# Editing a nanobody against a RelE/ParE family toxin

Our target is a bacterial RelE/ParE family toxin from a type II toxin-antitoxin system.

Target sequence: MMRVLWSRRAQRDVRRILEFLRDRNPLAAVAVAESLVAAGNALARMPMRYPERGDGYREMVVSRYHYIVRYELLADPDDKKRLAVGILSVWHPAQDRL

Starting nanobody, numbered sequentially along the chain: QVQLVESGGGLVQAGGSLRLSCAASRRLLSLEAVAWFRQAPGKEREFVAKIDIDGGSTTYGDSVKGRFTISRDNAEYLVYLQMDSLKPEDTAVYYCAARSAYNTDPDGNVFDYWGQGTQVTVSS

Predicted structure:
Amino acid sequence: MMRVLWSRRAQRDVRRILEFLRDRNPLAAVAVAESLVAAGNALARMPMRYPERGDGYREMVVSRYHYIVRYELLADPDDKKRLAVGILSVWHPAQDRL
Amino acid sequence: QVQLVESGGGLVQAGGSLRLSCAASRRLLSLEAVAWFRQAPGKEREFVAKIDIDGGSTTYGDSVKGRFTISRDNAEYLVYLQMDSLKPEDTAVYYCAARSAYNTDPDGNVFDYWGQGTQVTVSS
């Protein structure tokens, strides 16, 4: 299993999503945020199953909510002989690209 | 592992303008922040400007506010330092530095990657 590292940007992205949803439905907001963290952490197993989008980055679609988790593979900072998963950002195509 | 390469340095007359570029070997999304520092002979390294990659917020050293502008390109590999109204006091080696997206140090001014520098000389 690979170590999963969450970038500061990705951590802020999850917090922004939680805050955006919280005023509308607090229980749904928590459920979405927990699902995004769980989906990102699940990349510890078979992280190459999602396609590269160029420049060494990969994208996983969280299909229940249609968020995109952008991530990369990098050398584990604590063990250079191993790969780790780096979560770069979490975004929603309809909200963040439009 | 990110490599940074500065370019655009040179000789310019006082009152002139110059634009420095910092090329990153990976997309800027892999970085938390990019900054410019400078060091004149016999002086300590001085902060010049910083751009936070998320949101694009910028910060400037007091000696350059209103004259220098930090920005990035749409392709997300380049960071620029536009230097206007240059003074002889701006003469220095200018360094590009970057903070990793995964750096956990609570001091936001800790930078993980450094370029080799480019010379800027401002003549009277």

Every structure and binding outcome here comes from a computer prediction, and none has been measured.

## 1. R26F + D54W + Y102Q

We begin with an edit in each of the binder's loops. Arg26 in CDR1 forms a salt bridge with the target's Glu72, and Asp54 in CDR2 pairs with its helical Arg9, Arg12 and Arg16. Tyr102 in CDR3 lies against target Leu5, Trp6, Ser7, Leu74 and Gly86 and hydrogen-bonds to Glu72.

Predicted affinity is far lower, and no reliable pose emerges. Losing charge pairs and aromatic packing together is probably too much. The starting design remains the incumbent, the best so far and the one we edit next.

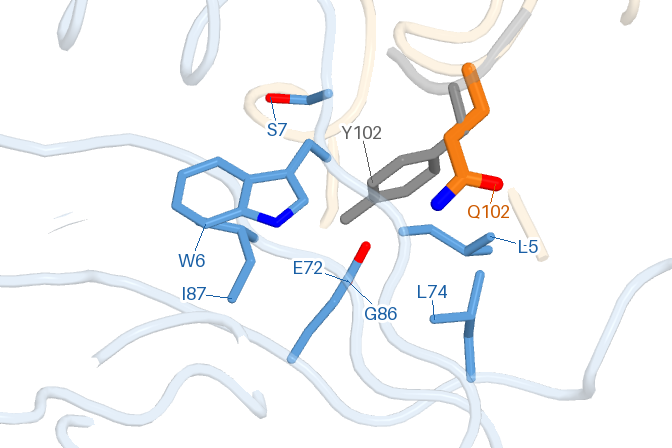
Y102Q, laid onto the incumbent's pose, with the old side chain gray, the new one orange and target residues including Leu5, Glu72 and Leu74 blue. Throughout, dashed lines are the polar contacts of just the one model drawn; the description keeps to bonds found in a majority of the models.

## 2. D54S + T104I

This mutant replaces the binder's Asp54, which faces the helical arginines, and Thr104 in CDR3, whose backbone hydrogen-bonds to target Arg8.

The pair is predicted to diminish binding sharply. Ser54 only grazes target Arg9 and Arg12, and Ile104 finds no lasting partner. A short, neutral serine cannot form salt bridges, which likely accounts for much of the loss.

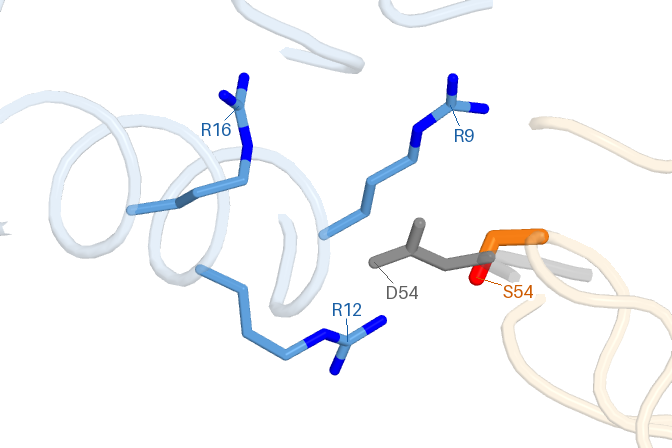
D54S beside target Arg9, Arg12 and Arg16.

## 3. E32K + A101Y + N103M

Consider the binder residues around target Arg8. Glu32 in CDR1 rests against it while pairing with target Arg12, and Ala101 and Asn103 in CDR3 hydrogen-bond to it through their backbones.

Here predicted affinity is much lower, with no trustworthy pose. Lysine brings positive charge toward arginines, and tyrosine may crowd a close approach between backbones. Either could be responsible.

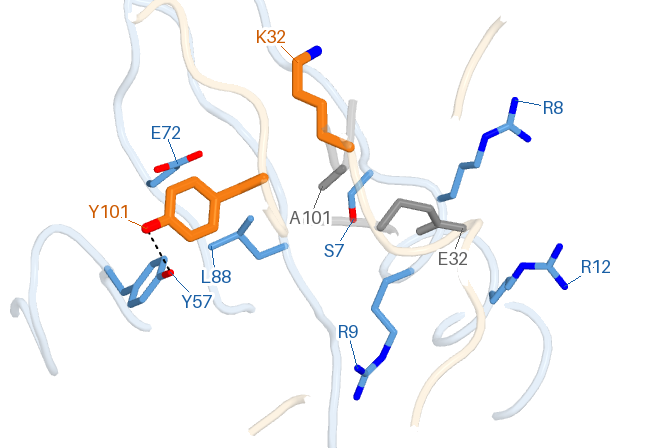
A101Y and E32K, with target residues including Ser7, Arg8, Arg9 and Arg12.

## 4. L29I + Y102D

The binder's Leu29, in CDR1, touches Leu88 on a target strand, while Tyr102 covers the patch around target Leu5 and Leu74.

These edits are predicted to diminish binding greatly, and the binder cannot be placed with confidence. Leucine to isoleucine is conservative, so suspicion falls on aspartate, which offers a small, charged group to a largely nonpolar surface.

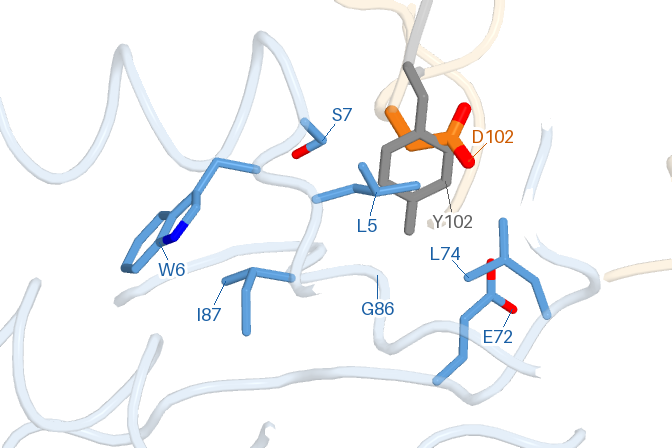
Y102D among target Leu5, Trp6, Glu72, Leu74 and their neighbours.

## 5. L29Y + A101G

Again we change the binder's Leu29, next to target Leu88. We also take the methyl group off Ala101, whose backbone bonds to that of target Arg8.

Predicted affinity is higher, and this mutant becomes the incumbent. Tyr29 keeps the contact with Leu88 and also reaches target Tyr57, while Gly101 preserves the backbone bond. The broader packing may explain the gain, though glycine could also help the loop settle.

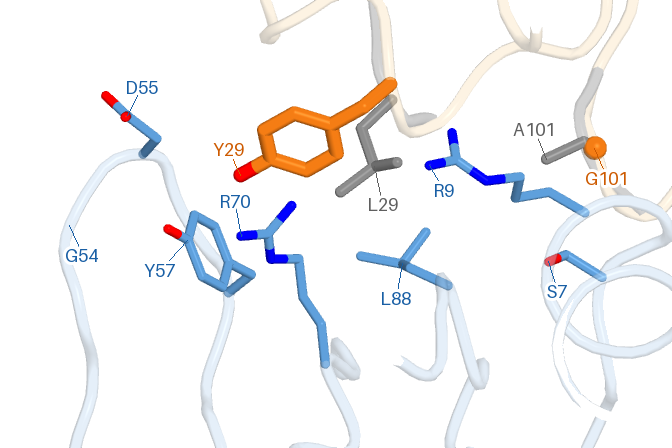
L29Y and A101G, with target residues including Ser7, Tyr57, Arg70 and Leu88.

## 6. R27I + D54E + R99E

In the incumbent, Arg27 of CDR1 pairs with Asp55 in a target loop. The binder's Asp54 engages the helical arginines, and its Arg99, in CDR3, sits near the like charge of target Arg8.

The combination is predicted to diminish binding. Glu99 does form a salt bridge with Arg8, Glu54 pairs with target Arg12 and Arg16, and Ile27 meets target Tyr57, Arg70 and Leu88. But the pose shifts, and the binder loses its Arg26 salt bridge and its Tyr29 packing. Attractive local contacts apparently come at a greater cost elsewhere.

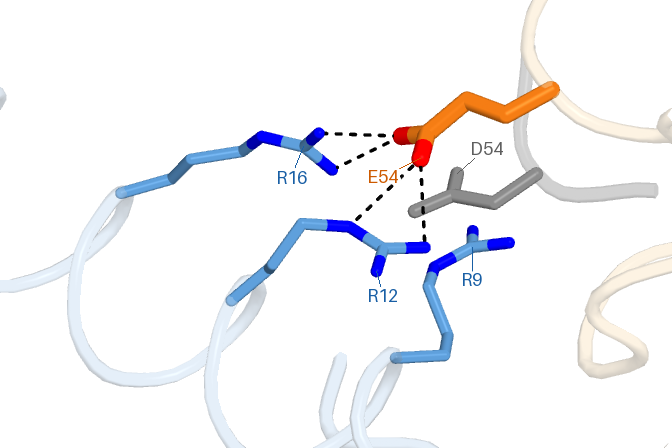
D54E facing target Arg9, Arg12 and Arg16.

## 7. R26T + R27Y

Now we replace the binder's adjacent CDR1 arginines, which pair with target Glu72 and Asp55 respectively.

Predicted affinity comes out lower. Thr26 hardly reaches Glu72, and Tyr27 settles against target Tyr57, while the binder's Tyr29 loses its hold on Tyr57 and Leu88. Besides giving up salt bridges, we may have set the tyrosines competing for the same surface.

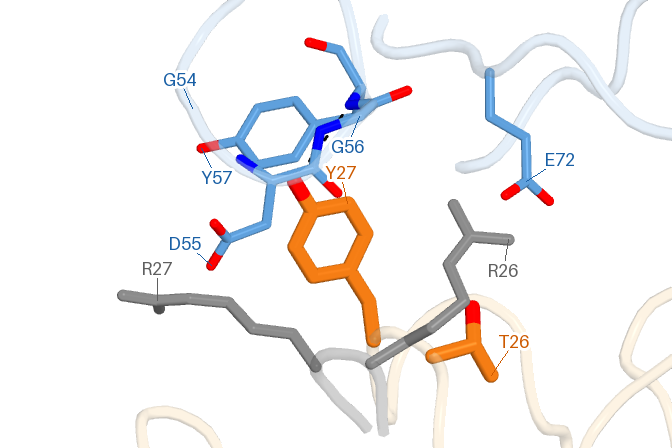
R27Y and R26T near target Asp55, Tyr57 and Glu72.

## 8. E32W + Y102V

The binder's Glu32, partner to target Arg12, becomes a large aromatic residue. Tyr102, which in this incumbent hydrogen-bonds to target Glu72 and the backbone of Gly86, becomes valine.

Predicted affinity is far lower, and there is no dependable pose to inspect. Valine is nonpolar, but presumably too short to stand in for the ring, and tryptophan cannot supply the missing charge.

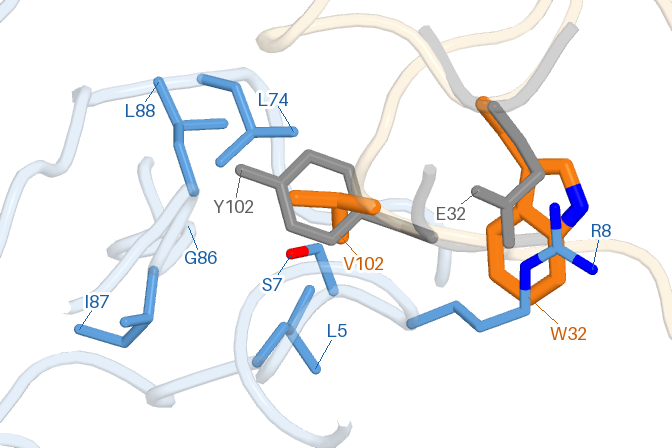
Y102V and E32W, with target residues including Leu5, Arg8 and Leu74.

## 9. E32L + G101D + P106D

These binder positions all border target Arg8. Glu32 leans on it while pairing with Arg12, Gly101 bonds to its backbone, and Pro106 in CDR3 just brushes it.

Together the edits are predicted to diminish binding severely, leaving the pose uncertain. Adding acids near an arginine evidently guarantees nothing. Leucine removes a well-placed charge, and the aspartates may disturb the shape of CDR3.

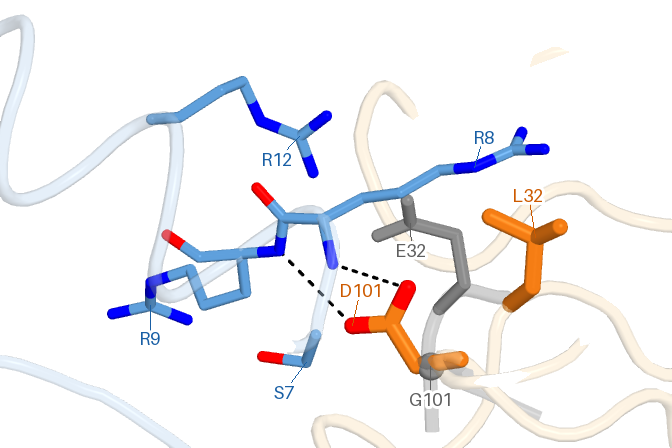
G101D and E32L beside target Ser7, Arg8, Arg9 and Arg12.

## 10. R26T + Y102S

The binder's Arg26 and Tyr102 both engage target Glu72, by a salt bridge and a hydrogen bond respectively. Each becomes a small residue with a hydroxyl group.

We get a much lower predicted affinity and no convincing placement. Serine's hydroxyl sits close to the backbone, so it probably reproduces neither tyrosine's reach nor its packing.

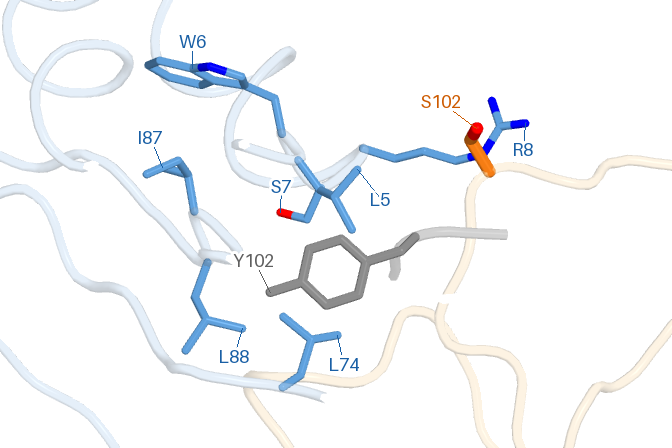
Y102S, laid onto the incumbent's pose, near target Leu5, Trp6, Ser7 and Leu74.

## 11. Y102I + P106N

Next, isoleucine takes the place of the binder's Tyr102 over target Leu5 and Leu74, and asparagine replaces Pro106 at the fringe of target Arg8.

This is predicted to diminish binding steeply, and the complex has no clear arrangement. Hydrophobicity alone seems insufficient at 102, where a flat ring may fit better than a branched chain. Removing proline could also loosen the loop.

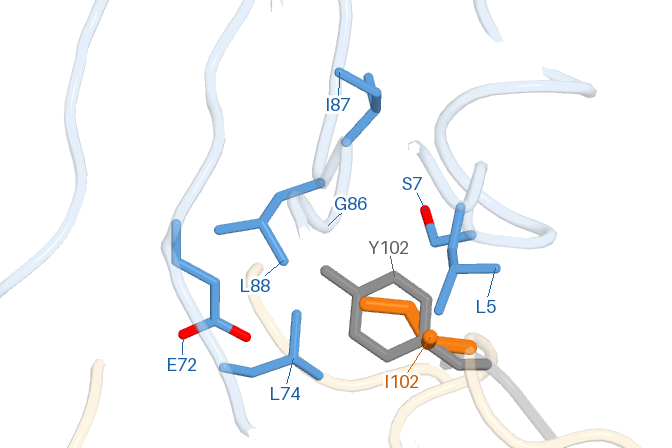
Y102I with target residues including Leu5, Glu72, Leu74 and Gly86.

## 12. S30T + Y102E

Ser30 in the binder's CDR1 now makes only glancing contact with target Glu72 and Leu88. We edit it along with Tyr102, which packs against Glu72 and hydrogen-bonds to it.

Predicted affinity ends up far lower, without a credible pose. Threonine is a modest change, so glutamate is the likelier cause: it removes the ring and would bring a negative charge near Glu72.

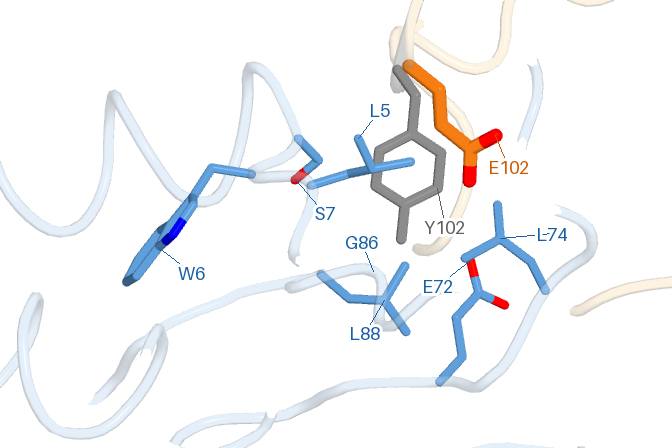
Y102E, laid onto the incumbent's pose, near target Leu5, Glu72 and Leu74.

## 13. Y29E + D54E + G108P

The binder's Tyr29 lies against target Tyr57 and Leu88, and Asp54 pairs with the helical arginines. Gly108 in CDR3 has no persistent contact.

This mutant is predicted to boost binding and takes over as the incumbent. Glu29 still touches Leu88 and adds a salt bridge to target Arg70. Glu54 keeps the bridges to target Arg9, Arg12 and Arg16, while Pro108 stays off the interface. The new charge pair is a plausible explanation, although the longer acid or a stiffer loop could contribute.

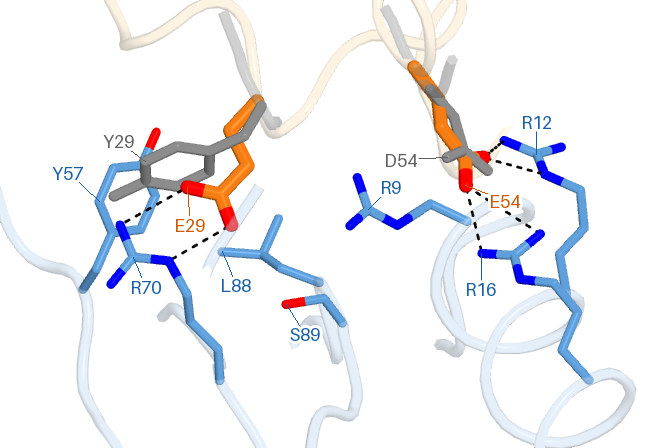
D54E and Y29E, with target residues including Arg9, Arg12, Arg16, Arg70 and Leu88.

## 14. G101A + D105T + D107P

Within the binder's CDR3, Gly101 and Asp105 make backbone hydrogen bonds to target Arg8, and Asp107 has no regular partner.

Predicted affinity is lower than the incumbent's. Ala101 keeps its bond, but neither Thr105 nor Pro107 holds on to the target. Since the starting design accommodates alanine, the likelier costs are the lost bond at 105 and the removal of acids from a loop near arginines.

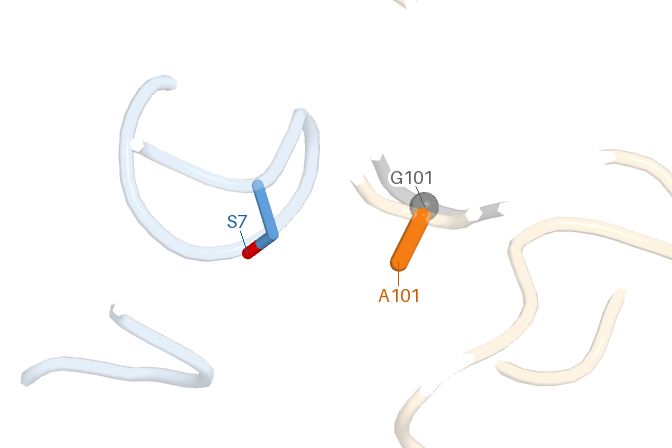
G101A next to target Ser7.

## 15. R26I + E54N

The binder's Arg26 currently pairs with target Glu72 and bonds to the backbone of Leu73. Its Glu54 bridges to the helical arginines. Both become neutral.

The edits are predicted to diminish binding by a wide margin. Ile26 has no stable contact, and Asn54 merely skims target Arg9 and Arg12. Salt bridges vanish from separate parts of the interface, which probably explains the size of the drop.

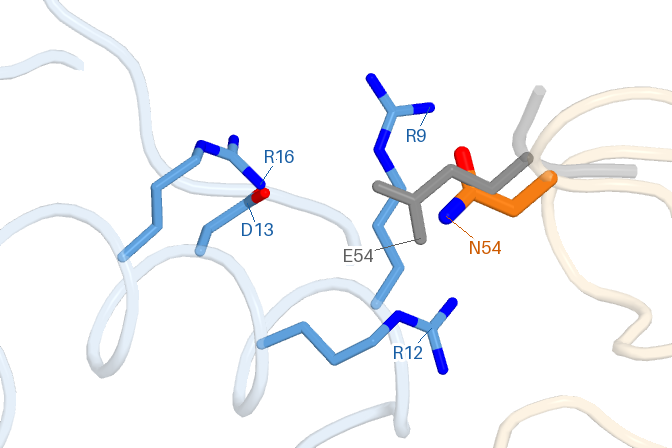
E54N opposite target Arg9, Arg12, Asp13 and Arg16.

## 16. R27I + S100D

The binder's Arg27 rests against target Asp55 and Tyr57, makes a backbone hydrogen bond to Tyr57, and lies near the positive Arg70. Ser100 in CDR3 makes no consistent contact.

Predicted affinity is higher, so both edits pass into a new incumbent. Ile27 packs against Tyr57, and Asp100 has no direct partner. The binder's Glu29 gains a hydrogen bond to target Ser89, and its framework Tyr77 gains one to the Asp55 backbone. Relief of repulsion and a more negative binder may both help. Recall that R27I also appears in mutant 6, with different companions and the opposite outcome.

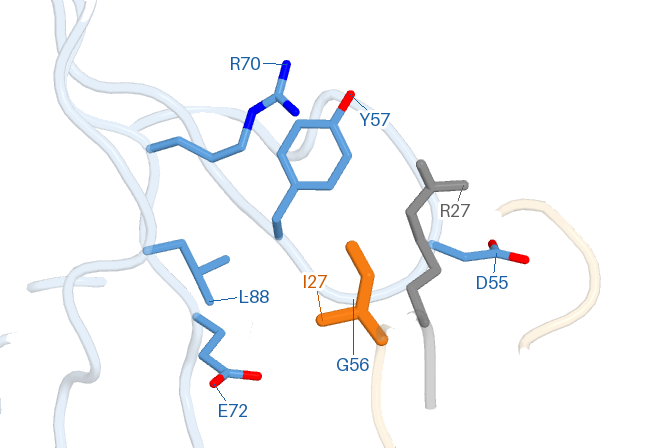
R27I with target residues including Asp55, Tyr57 and Arg70.

## 17. E29Q + G56F + T104W

The binder's Glu29 engages target Arg70, Leu88 and Ser89. Its Gly56, in CDR2, has no settled contact, and Thr104 bonds through its backbone to target Arg8.

This set is predicted to diminish binding. Gln29 hydrogen-bonds to Arg70 and Ser89 but gives up the salt bridge. Trp104 packs against target Arg8 and Gln11 without the backbone bond, and Phe56 finds no partner. The added packing seemingly fails to repay those losses.

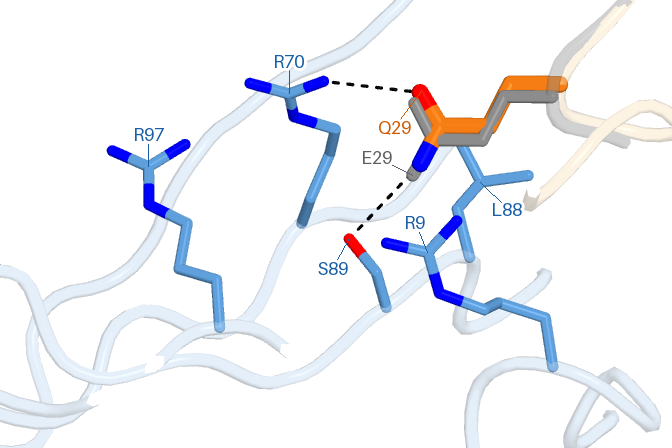
E29Q with target residues including Arg70, Leu88 and Ser89.

## 18. R26Y + Y102H + T104V

By now the binder's Arg26 only brushes target Glu72 and Leu74. Tyr102 still fills the patch around target Leu5, and Thr104 bonds to target Arg8.

Predicted affinity is much lower. His102 moves over to target Arg9 and Leu88, while Val104 takes its former place against Leu5, Ser7, Leu74 and Gly86. Tyr26 makes no lasting contact. The rearrangement suggests that a smaller, more polar ring does not anchor CDR3 as tyrosine does, though valine may encourage the move.

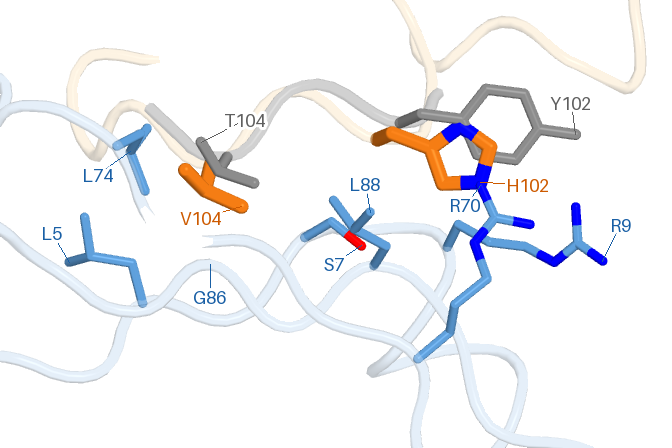
Y102H and T104V, with the old binder laid onto the new pose, near target Leu5, Arg9, Leu74 and Leu88.

## 19. E54N + D105I

Here we remove acids from the binder: Glu54, which pairs with the helical arginines, and Asp105, whose backbone bonds to target Arg8.

The result is a lower predicted affinity. Ile105 retains the backbone bond, while Asn54 touches and hydrogen-bonds to target Arg9 alone. As in mutant 15, a neutral amide looks like a poor substitute for a carboxylate here, though the lost charge at 105 may also matter.

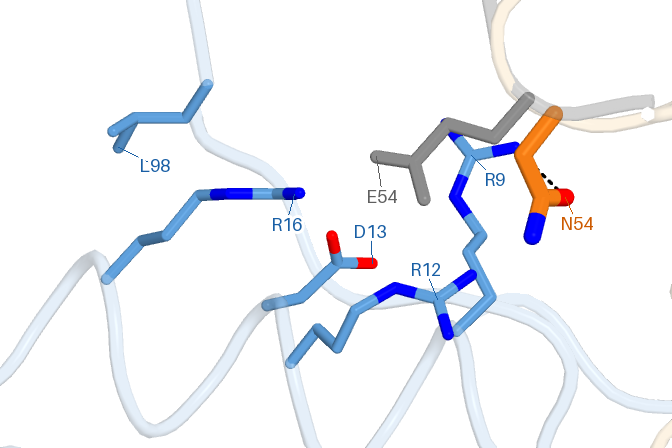
E54N with target Arg9, Arg12, Asp13, Arg16 and Leu98.

## What this target wants from a binder

The best design overall is mutant 16, which carries R27I + L29E + D54E + S100D + A101G + G108P relative to the start. Its predicted affinity is far higher than the starting design's, and its interface is modelled with confidence.

Final sequence: QVQLVESGGGLVQAGGSLRLSCAASRILESLEAVAWFRQAPGKEREFVAKIDIEGGSTTYGDSVKGRFTISRDNAEYLVYLQMDSLKPEDTAVYYCAARDGYNTDPDPNVFDYWGQGTQVTVSS

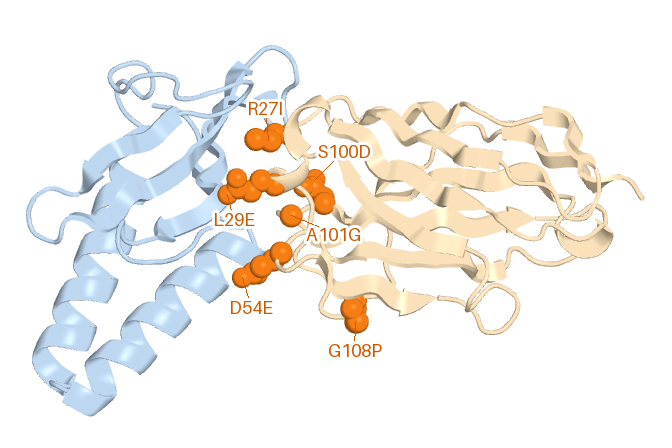
The whole final complex, with the target pale blue, the binder pale orange and side chains that differ from the start as orange spheres.

Every mutant combines edits, so what we take away about single positions is inference. Most consistently, the predictions favor tyrosine at binder position 102, with its ring over target Leu5, Trp6, Ser7, Leu74 and Gly86 and a hydrogen bond to Glu72. Every mutant that replaces it has far lower predicted affinity.

They also favor acids placed against the target's arginines: binder Glu54 for Arg9, Arg12 and Arg16, where aspartate also serves; Glu32 for Arg12; and Glu29 for Arg70. CDR3 does best with a small residue at 101 and with the backbone there and at 103 to 105 gripping target Arg8. At binder position 27, isoleucine against target Tyr57 suits the final design.

The predictions argue against neutral residues at binder position 54, nonpolar or positive ones at 32, and bulk or charge at 101. They give no support to replacing the binder's Arg26, although its final contact is light. Above all, they discourage gaining a new contact at the price of shifting those already in place.